Minibinder mutations against a bacterial Hpt domain-containing protein

Target sequence: MSTWTPDDSLVPLDQDHLDVMTDGDREFAAELIEMYRIDTRQRLEILRTALDGMDWERVEREAHTIKGASSNVGTSLVRSVAFELEKLGHSASMDGAGQLLEQLIQEFARAEEALQAWLSRE

Starting binder sequence: SEFEKLAESYLNILKALGSKAAQKQLIKDYEEIKENVSPDDEEKQIRLLKQKMAEILLSYGDN

Backbone model:
Amino acid sequence: MSTWTPDDSLVPLDQDHLDVMTDGDREFAAELIEMYRIDTRQRLEILRTALDGMDWERVEREAHTIKGASSNVGTSLVRSVAFELEKLGHSASMDGAGQLLEQLIQEFARAEEALQAWLSRE
Amino acid sequence: SEFEKLAESYLNILKALGSKAAQKQLIKDYEEIKENVSPDDEEKQIRLLKQKMAEILLSYGDN
């Protein structure tokens, strides 16, 4: 069983991307980040249940949504791990799925820290 | 108007992201806000548009 790791150049948060997406609007940025945190936390819980039940369609769909939201917010490591989990859901494969979910949870925690730090600037 | 300028800015962002579905959703949301909120209450128009844009960014992604 091979272990996948993300591209070494990826960061928990692409700050330039988030700067562009929010265009200096601090209230919008705070709302977007809070909605992202709540939505992603809920989807991670659904993913755990879906993996336990081998509900591969749900694994794929939830991972796909996390990937898309993360792409737009700039949480590049979360996006990268979510993409790998989406591919496993698509192929209905258990190989490394539990490890990928734990990695996704870890990268989401790192992303949350980076997002809060970014929001706290000025 | 600031409402119209914000909608144009958001549309340009979504165009740069390449999500045609997100663009269509933003236009739909913009028109609904125009129909349901008085143009005299521009603050409400802007607040609702920001909420819709955040929802779009979390629902439409990397396609």

All structures and outcomes here were computed, and none rests on a binding measurement.

1. M53R replaced a methionine in binder helix 3 that packed against target F28. The candidate was a much poorer predicted binder than the starting design, which remained the reference. No reliable bound structure emerged. A charged side chain may be a poor substitute for methionine beside this aromatic ring.

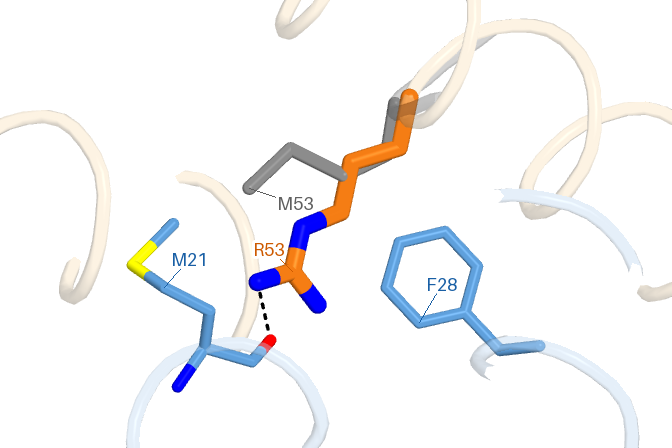
M53R near target M21 and F28, with the old side chain in gray, the new one in orange and target residues in blue. Throughout, dashed lines are the polar contacts of just the one model drawn; the description keeps to bonds found in a majority of the models.

2. K50R changed a helix 3 lysine that formed a salt bridge with target D25 and lay against F28. This was predicted to improve binding, and the candidate became the reference. R50 kept those contacts and also packed and paired with target E27. Arginine's broad, charged tip probably spans the neighboring carboxylates more readily.

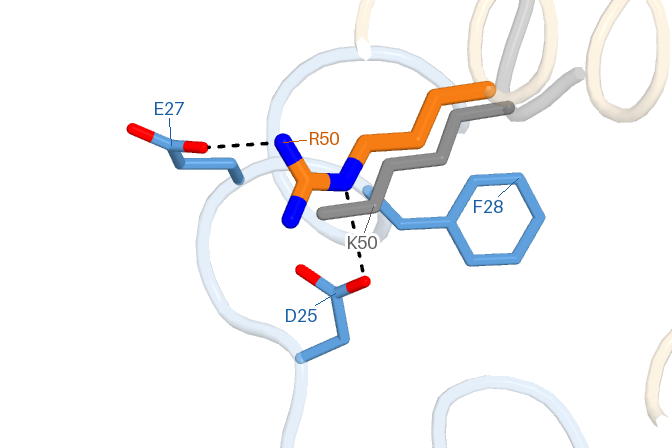
K50R with target D25, E27 and F28.

3. M53R was tried on the new reference, again replacing the methionine against target F28. The result was a large predicted loss. R53 still touched F28 and hydrogen-bonded to the target M21 backbone, while binder L58 lost contact with target A69. The new bond may not have repaid the cost of placing a charge among nonpolar groups.

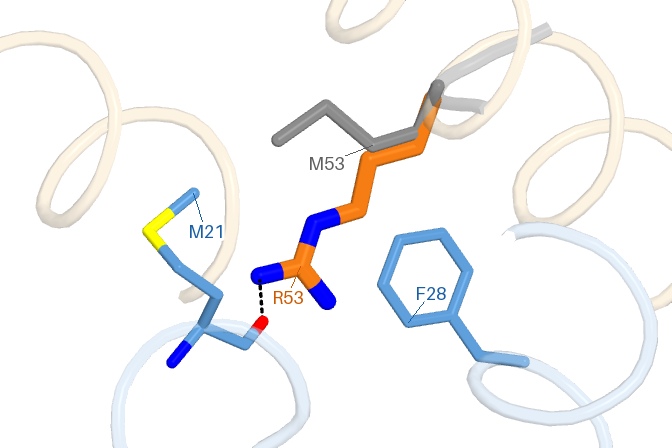
M53R with target M21 and F28.

4. Q51E was combined with M53R in helix 3, where Q51 grazed target E31 and M35 and M53 met F28. The pair was predicted to impair binding severely, and no dependable complex was obtained. M53R had already done this much harm alone, so the effect of Q51E is unknown.

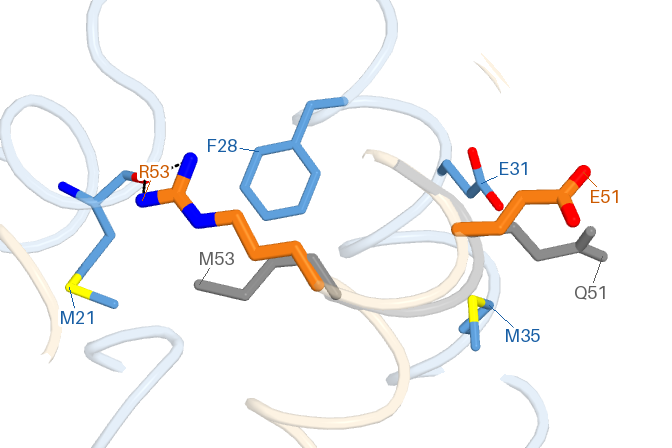
Q51E and M53R with target M21, F28, E31 and M35.

5. L58Y altered a helix 3 leucine nestled among target L32, M35, Y36 and A69. The candidate was expected to be a far weaker binder. Its placement on the target was uncertain, but tyrosine is plausibly too large or too polar for this mostly hydrophobic site.

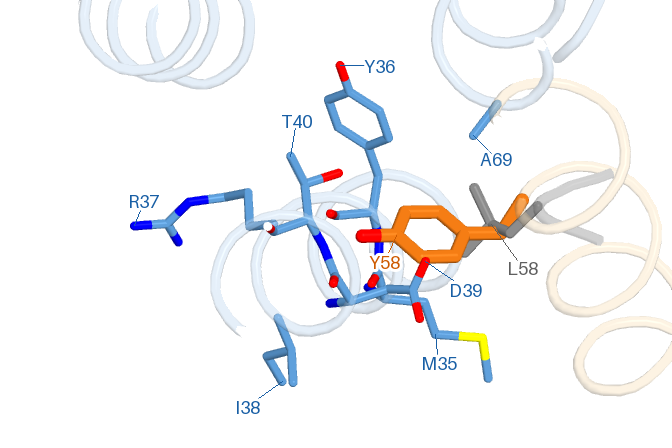
L58Y laid onto the reference pose, with target M35, Y36, R37, I38, D39, T40 and A69.

6. Y10F removed the hydroxyl from a helix 1 tyrosine that only brushed target D25 and F28. It brought a predicted gain and was carried into the reference. F10 now packed against F28, perhaps because a ring without a hydroxyl to keep solvated could settle closer.

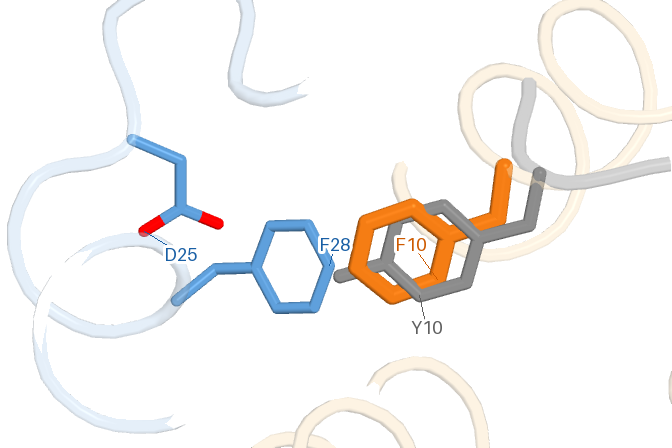
Y10F with target D25 and F28.

7. L57Y replaced a helix 3 leucine that touched target M21, F28, L32 and N72 and hydrogen-bonded to N72 through its backbone. Predicted binding was greatly impaired. Y57 added hydrogen bonds to target H17 and the N72 backbone, and binder L58 gained a backbone bond to N72, but position 57 lost its F28 contact. Accommodating the hydroxyl may have drawn the ring away from more valuable packing.

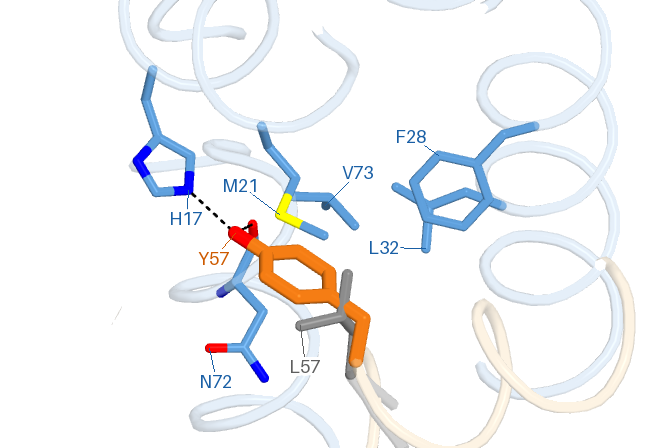
L57Y with target H17, M21, F28, L32, N72 and V73.

8. A54Y put a large ring in place of the helix 3 alanine facing target L32 and M35. This candidate was a far poorer predicted binder and could not be placed with confidence. The helices probably approach too closely here to admit a tyrosine.

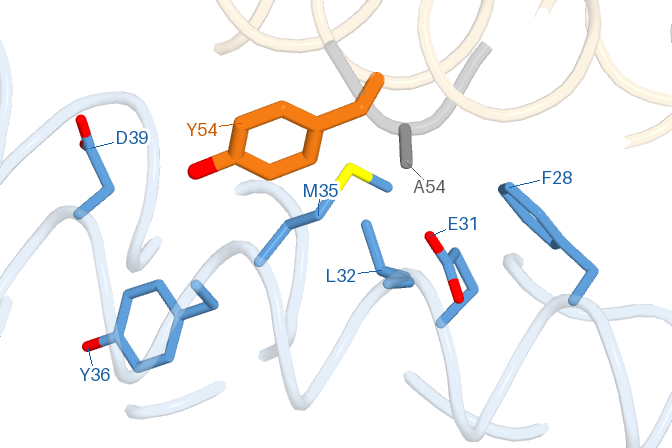
A54Y with target F28, E31, L32, M35, Y36 and D39.

9. L57F returned to the leucine among target M21, F28, L32 and N72. Predicted binding was essentially unchanged, and the reference kept leucine. F57 preserved all of these contacts. Nearby, binder A54 reached target E31, and binder L58 traded target L32 for D39. A ring evidently fits, which suggests that tyrosine's hydroxyl caused the earlier loss.

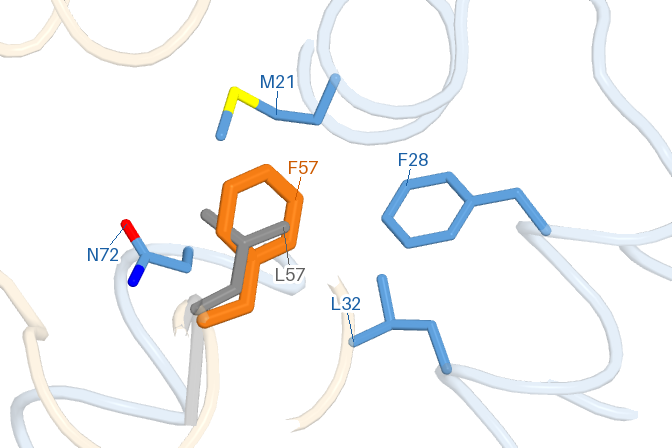
L57F with target M21, F28, L32 and N72.

10. L17F and L57W enlarged a helix 1 leucine touching target M21 and the helix 3 leucine touching M21, F28, L32 and N72. Together they gave a large predicted loss, with no trustworthy bound arrangement. The added bulk may have crowded M21, though neither mutation can be singled out.

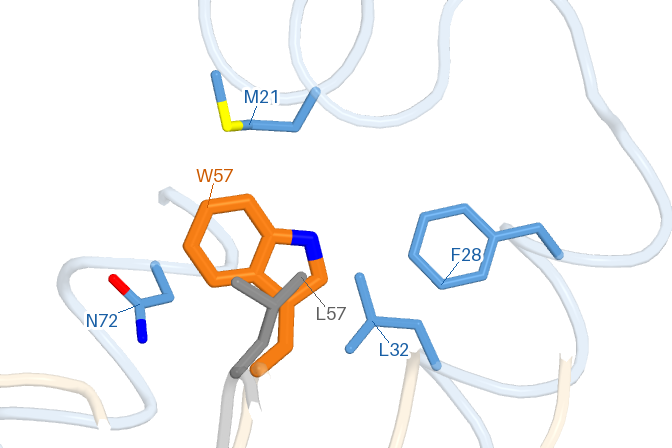
L57W with target M21, F28, L32 and N72.

11. L17P and D62E changed the leucine against target M21 and a binder tail aspartate that skimmed target G68. The candidate was expected to be a weaker binder. P17 made no lasting target contact. E62 formed salt bridges with target K67 and R79 and a hydrogen bond with S71, and binder S9 bonded to target D23. Lost packing and proline's disruption of the helix may have outweighed these additions, but the mutations were not tested separately.

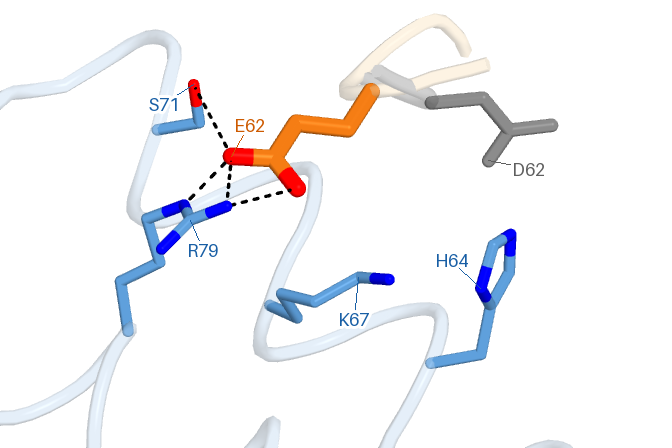
D62E with target H64, K67, S71 and R79.

12. L17V shortened the same helix 1 leucine beside target M21. It made no appreciable difference to predicted binding and was not adopted. V17 still packed on M21, so a smaller hydrophobic side chain seems sufficient here.

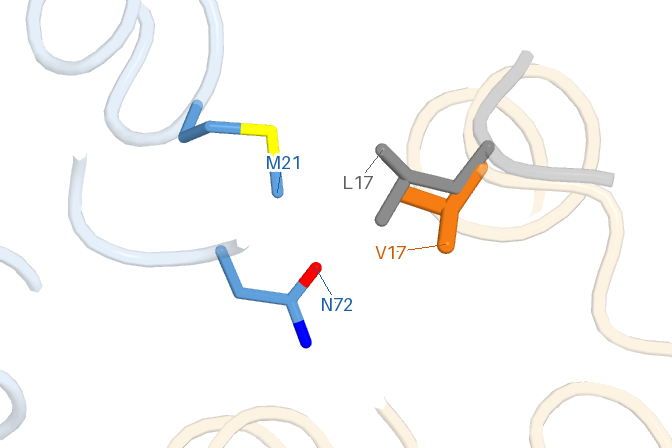
L17V with target M21 and N72.

13. M53I exchanged the methionine on target F28 for another hydrophobic residue. The candidate was expected to be a much weaker binder. I53 still touched F28, so the contacts do not explain the loss. Taken with M53R, this suggests a need for methionine's flexible, unbranched shape as well as its nonpolar character.

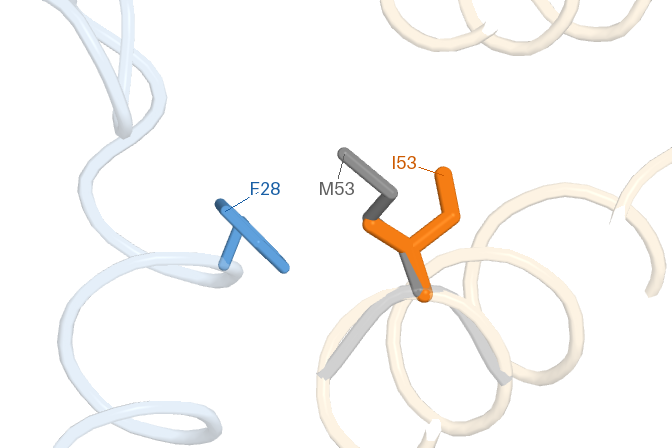
M53I with target F28.

14. A54H introduced an imidazole ring where alanine met target L32 and M35. A large predicted loss followed, and the binding mode was left unresolved. As with tyrosine, lack of room is the likely cause.

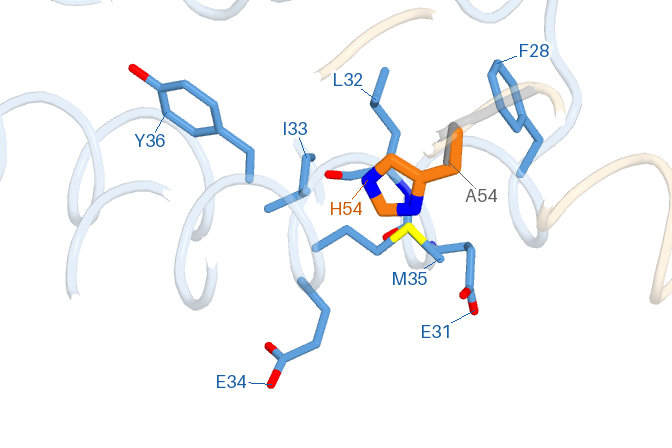
A54H laid onto the reference pose, with target F28, E31, L32, I33, E34, M35 and Y36.

15. R50E reversed the charge of the arginine that paired with target D25 and E27 and packed on E27 and F28. It was predicted to impair binding sharply. E50 still touched F28 but sat close to both carboxylates, presumably turning attraction into repulsion.

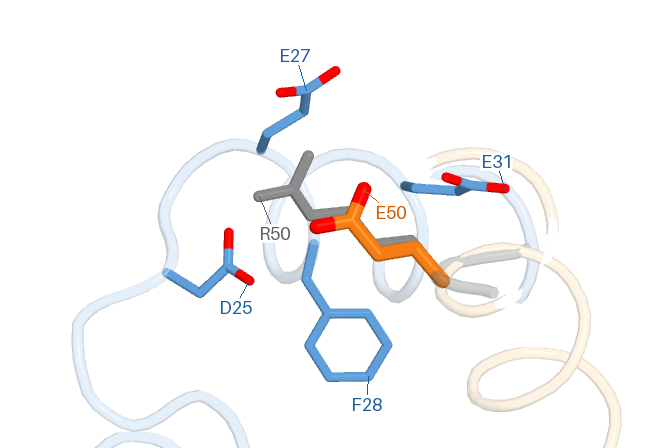
R50E with target D25, E27, F28 and E31.

16. L6K and S19N changed a helix 1 leucine that barely reached target D25 and a binder loop serine with no persistent target contact. The candidate was a better predicted binder, and both mutations entered the reference. K6 formed a salt bridge with D25, while N19 made no stable contact. The new charge pair is a plausible explanation, although neither mutation was tried alone.

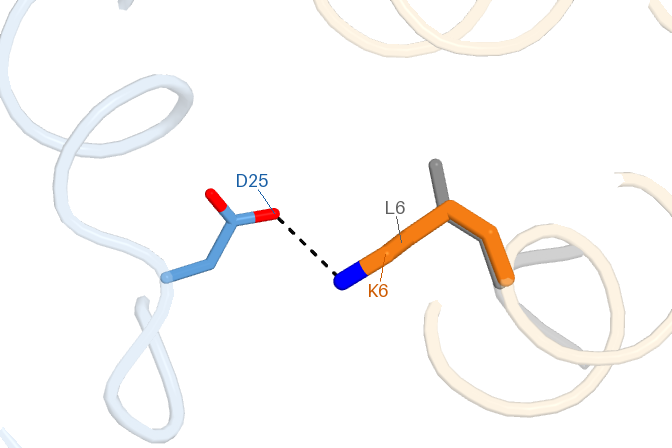
L6K with target D25.

17. R50L and L57Y replaced the arginine paired with target D25 and E27 and the leucine among M21, F28, L32 and N72. This was a far poorer predicted binder. L50 packed against target E27, F28 and E31 without salt bridges, and Y57 again lost F28 while bonding to the N72 backbone. Both losses could matter, but L57Y alone had already been very costly.

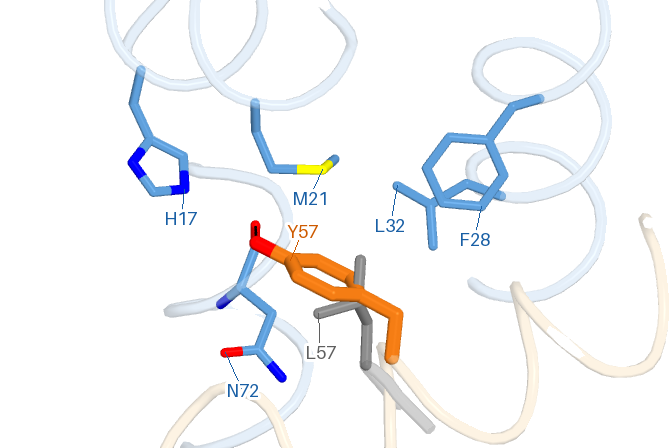
L57Y with target H17, M21, F28, L32 and N72.

18. L17M and R50K changed the leucine on target M21 and the arginine at target D25, E27 and F28. The pair was predicted to impair binding. M17 kept the M21 contact, and K50 formed salt bridges with D25 and E27 but no longer packed on E27. The result agrees with the earlier preference for arginine, though L17M may have contributed.

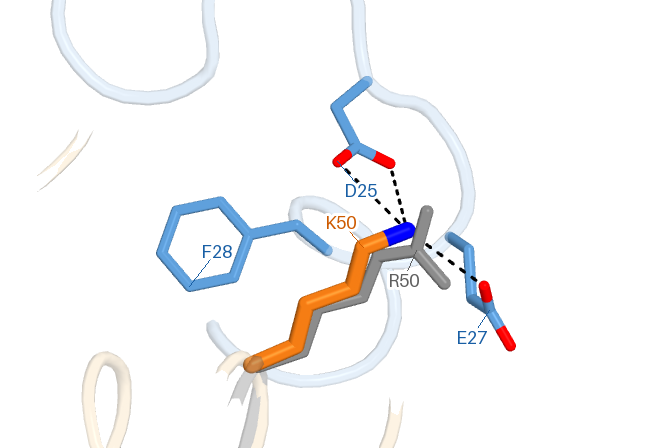
R50K with target D25, E27 and F28.

19. A54L placed a larger aliphatic side chain at the alanine facing target L32 and M35. The outcome was a large predicted loss. L54 additionally touched target F28 and E31, and the binder tail gained hydrogen bonds to target S71 and N72. However, binder R50 swapped its E27 salt bridge for one with E31, and binder E55 lost target M35. The extra volume probably shifted helix 3, so more contacts did not mean a better fit.

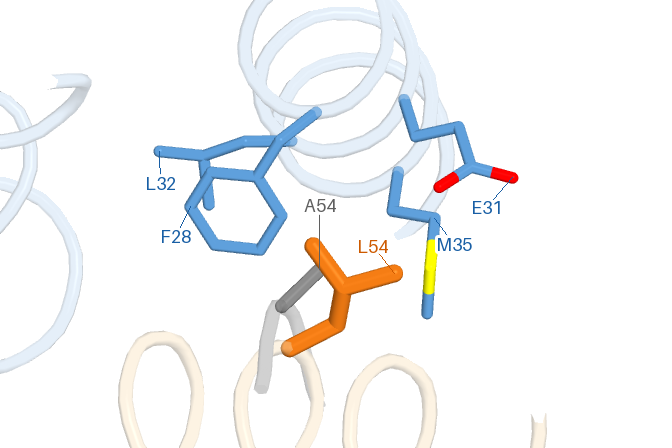
A54L with target F28, E31, L32 and M35.

The best design was candidate 16, carrying L6K, Y10F, S19N and K50R. It was expected to be a much stronger binder than the starting design, and its interface was modelled with confidence.

Final binder sequence: SEFEKKAESFLNILKALGNKAAQKQLIKDYEEIKENVSPDDEEKQIRLLRQKMAEILLSYGDN

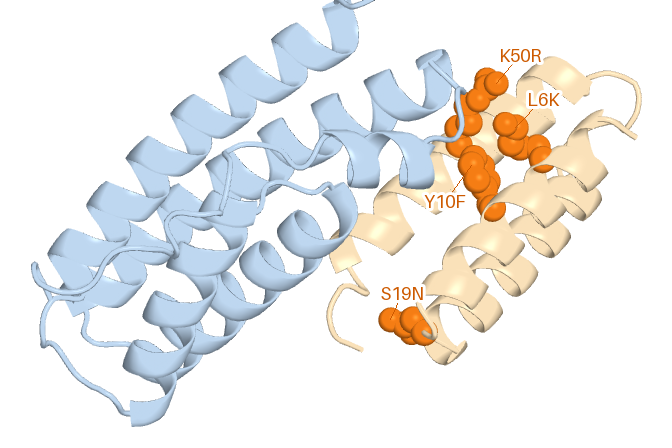
The final complex, with the target in pale blue, the binder in pale orange and side chains that differ from the start as orange spheres.

Against this target, the predictions favor a close-fitting hydrophobic core with positive charge at its edge. Binder helix 3 carries most of the core, with methionine at 53 against target F28, a small alanine at 54 against L32 and M35, and leucine at 58 among L32, M35, Y36 and A69. Position 57 suits leucine or phenylalanine, which packs on target M21, F28, L32 and N72 while its backbone bonds to N72. From helix 1, F10 meets target F28, while I13 and either leucine or valine at 17 cover M21.

At the acidic edge, the predictions favor arginine at binder position 50 for target D25 and E27, and probably lysine at 6 for D25. They disfavor negative charge at 50, arginine or isoleucine at 53, bulkier residues at 54, tyrosine at 57 or 58, and probably proline at 17. Added polar contacts did not rescue candidates whose core packing was disturbed.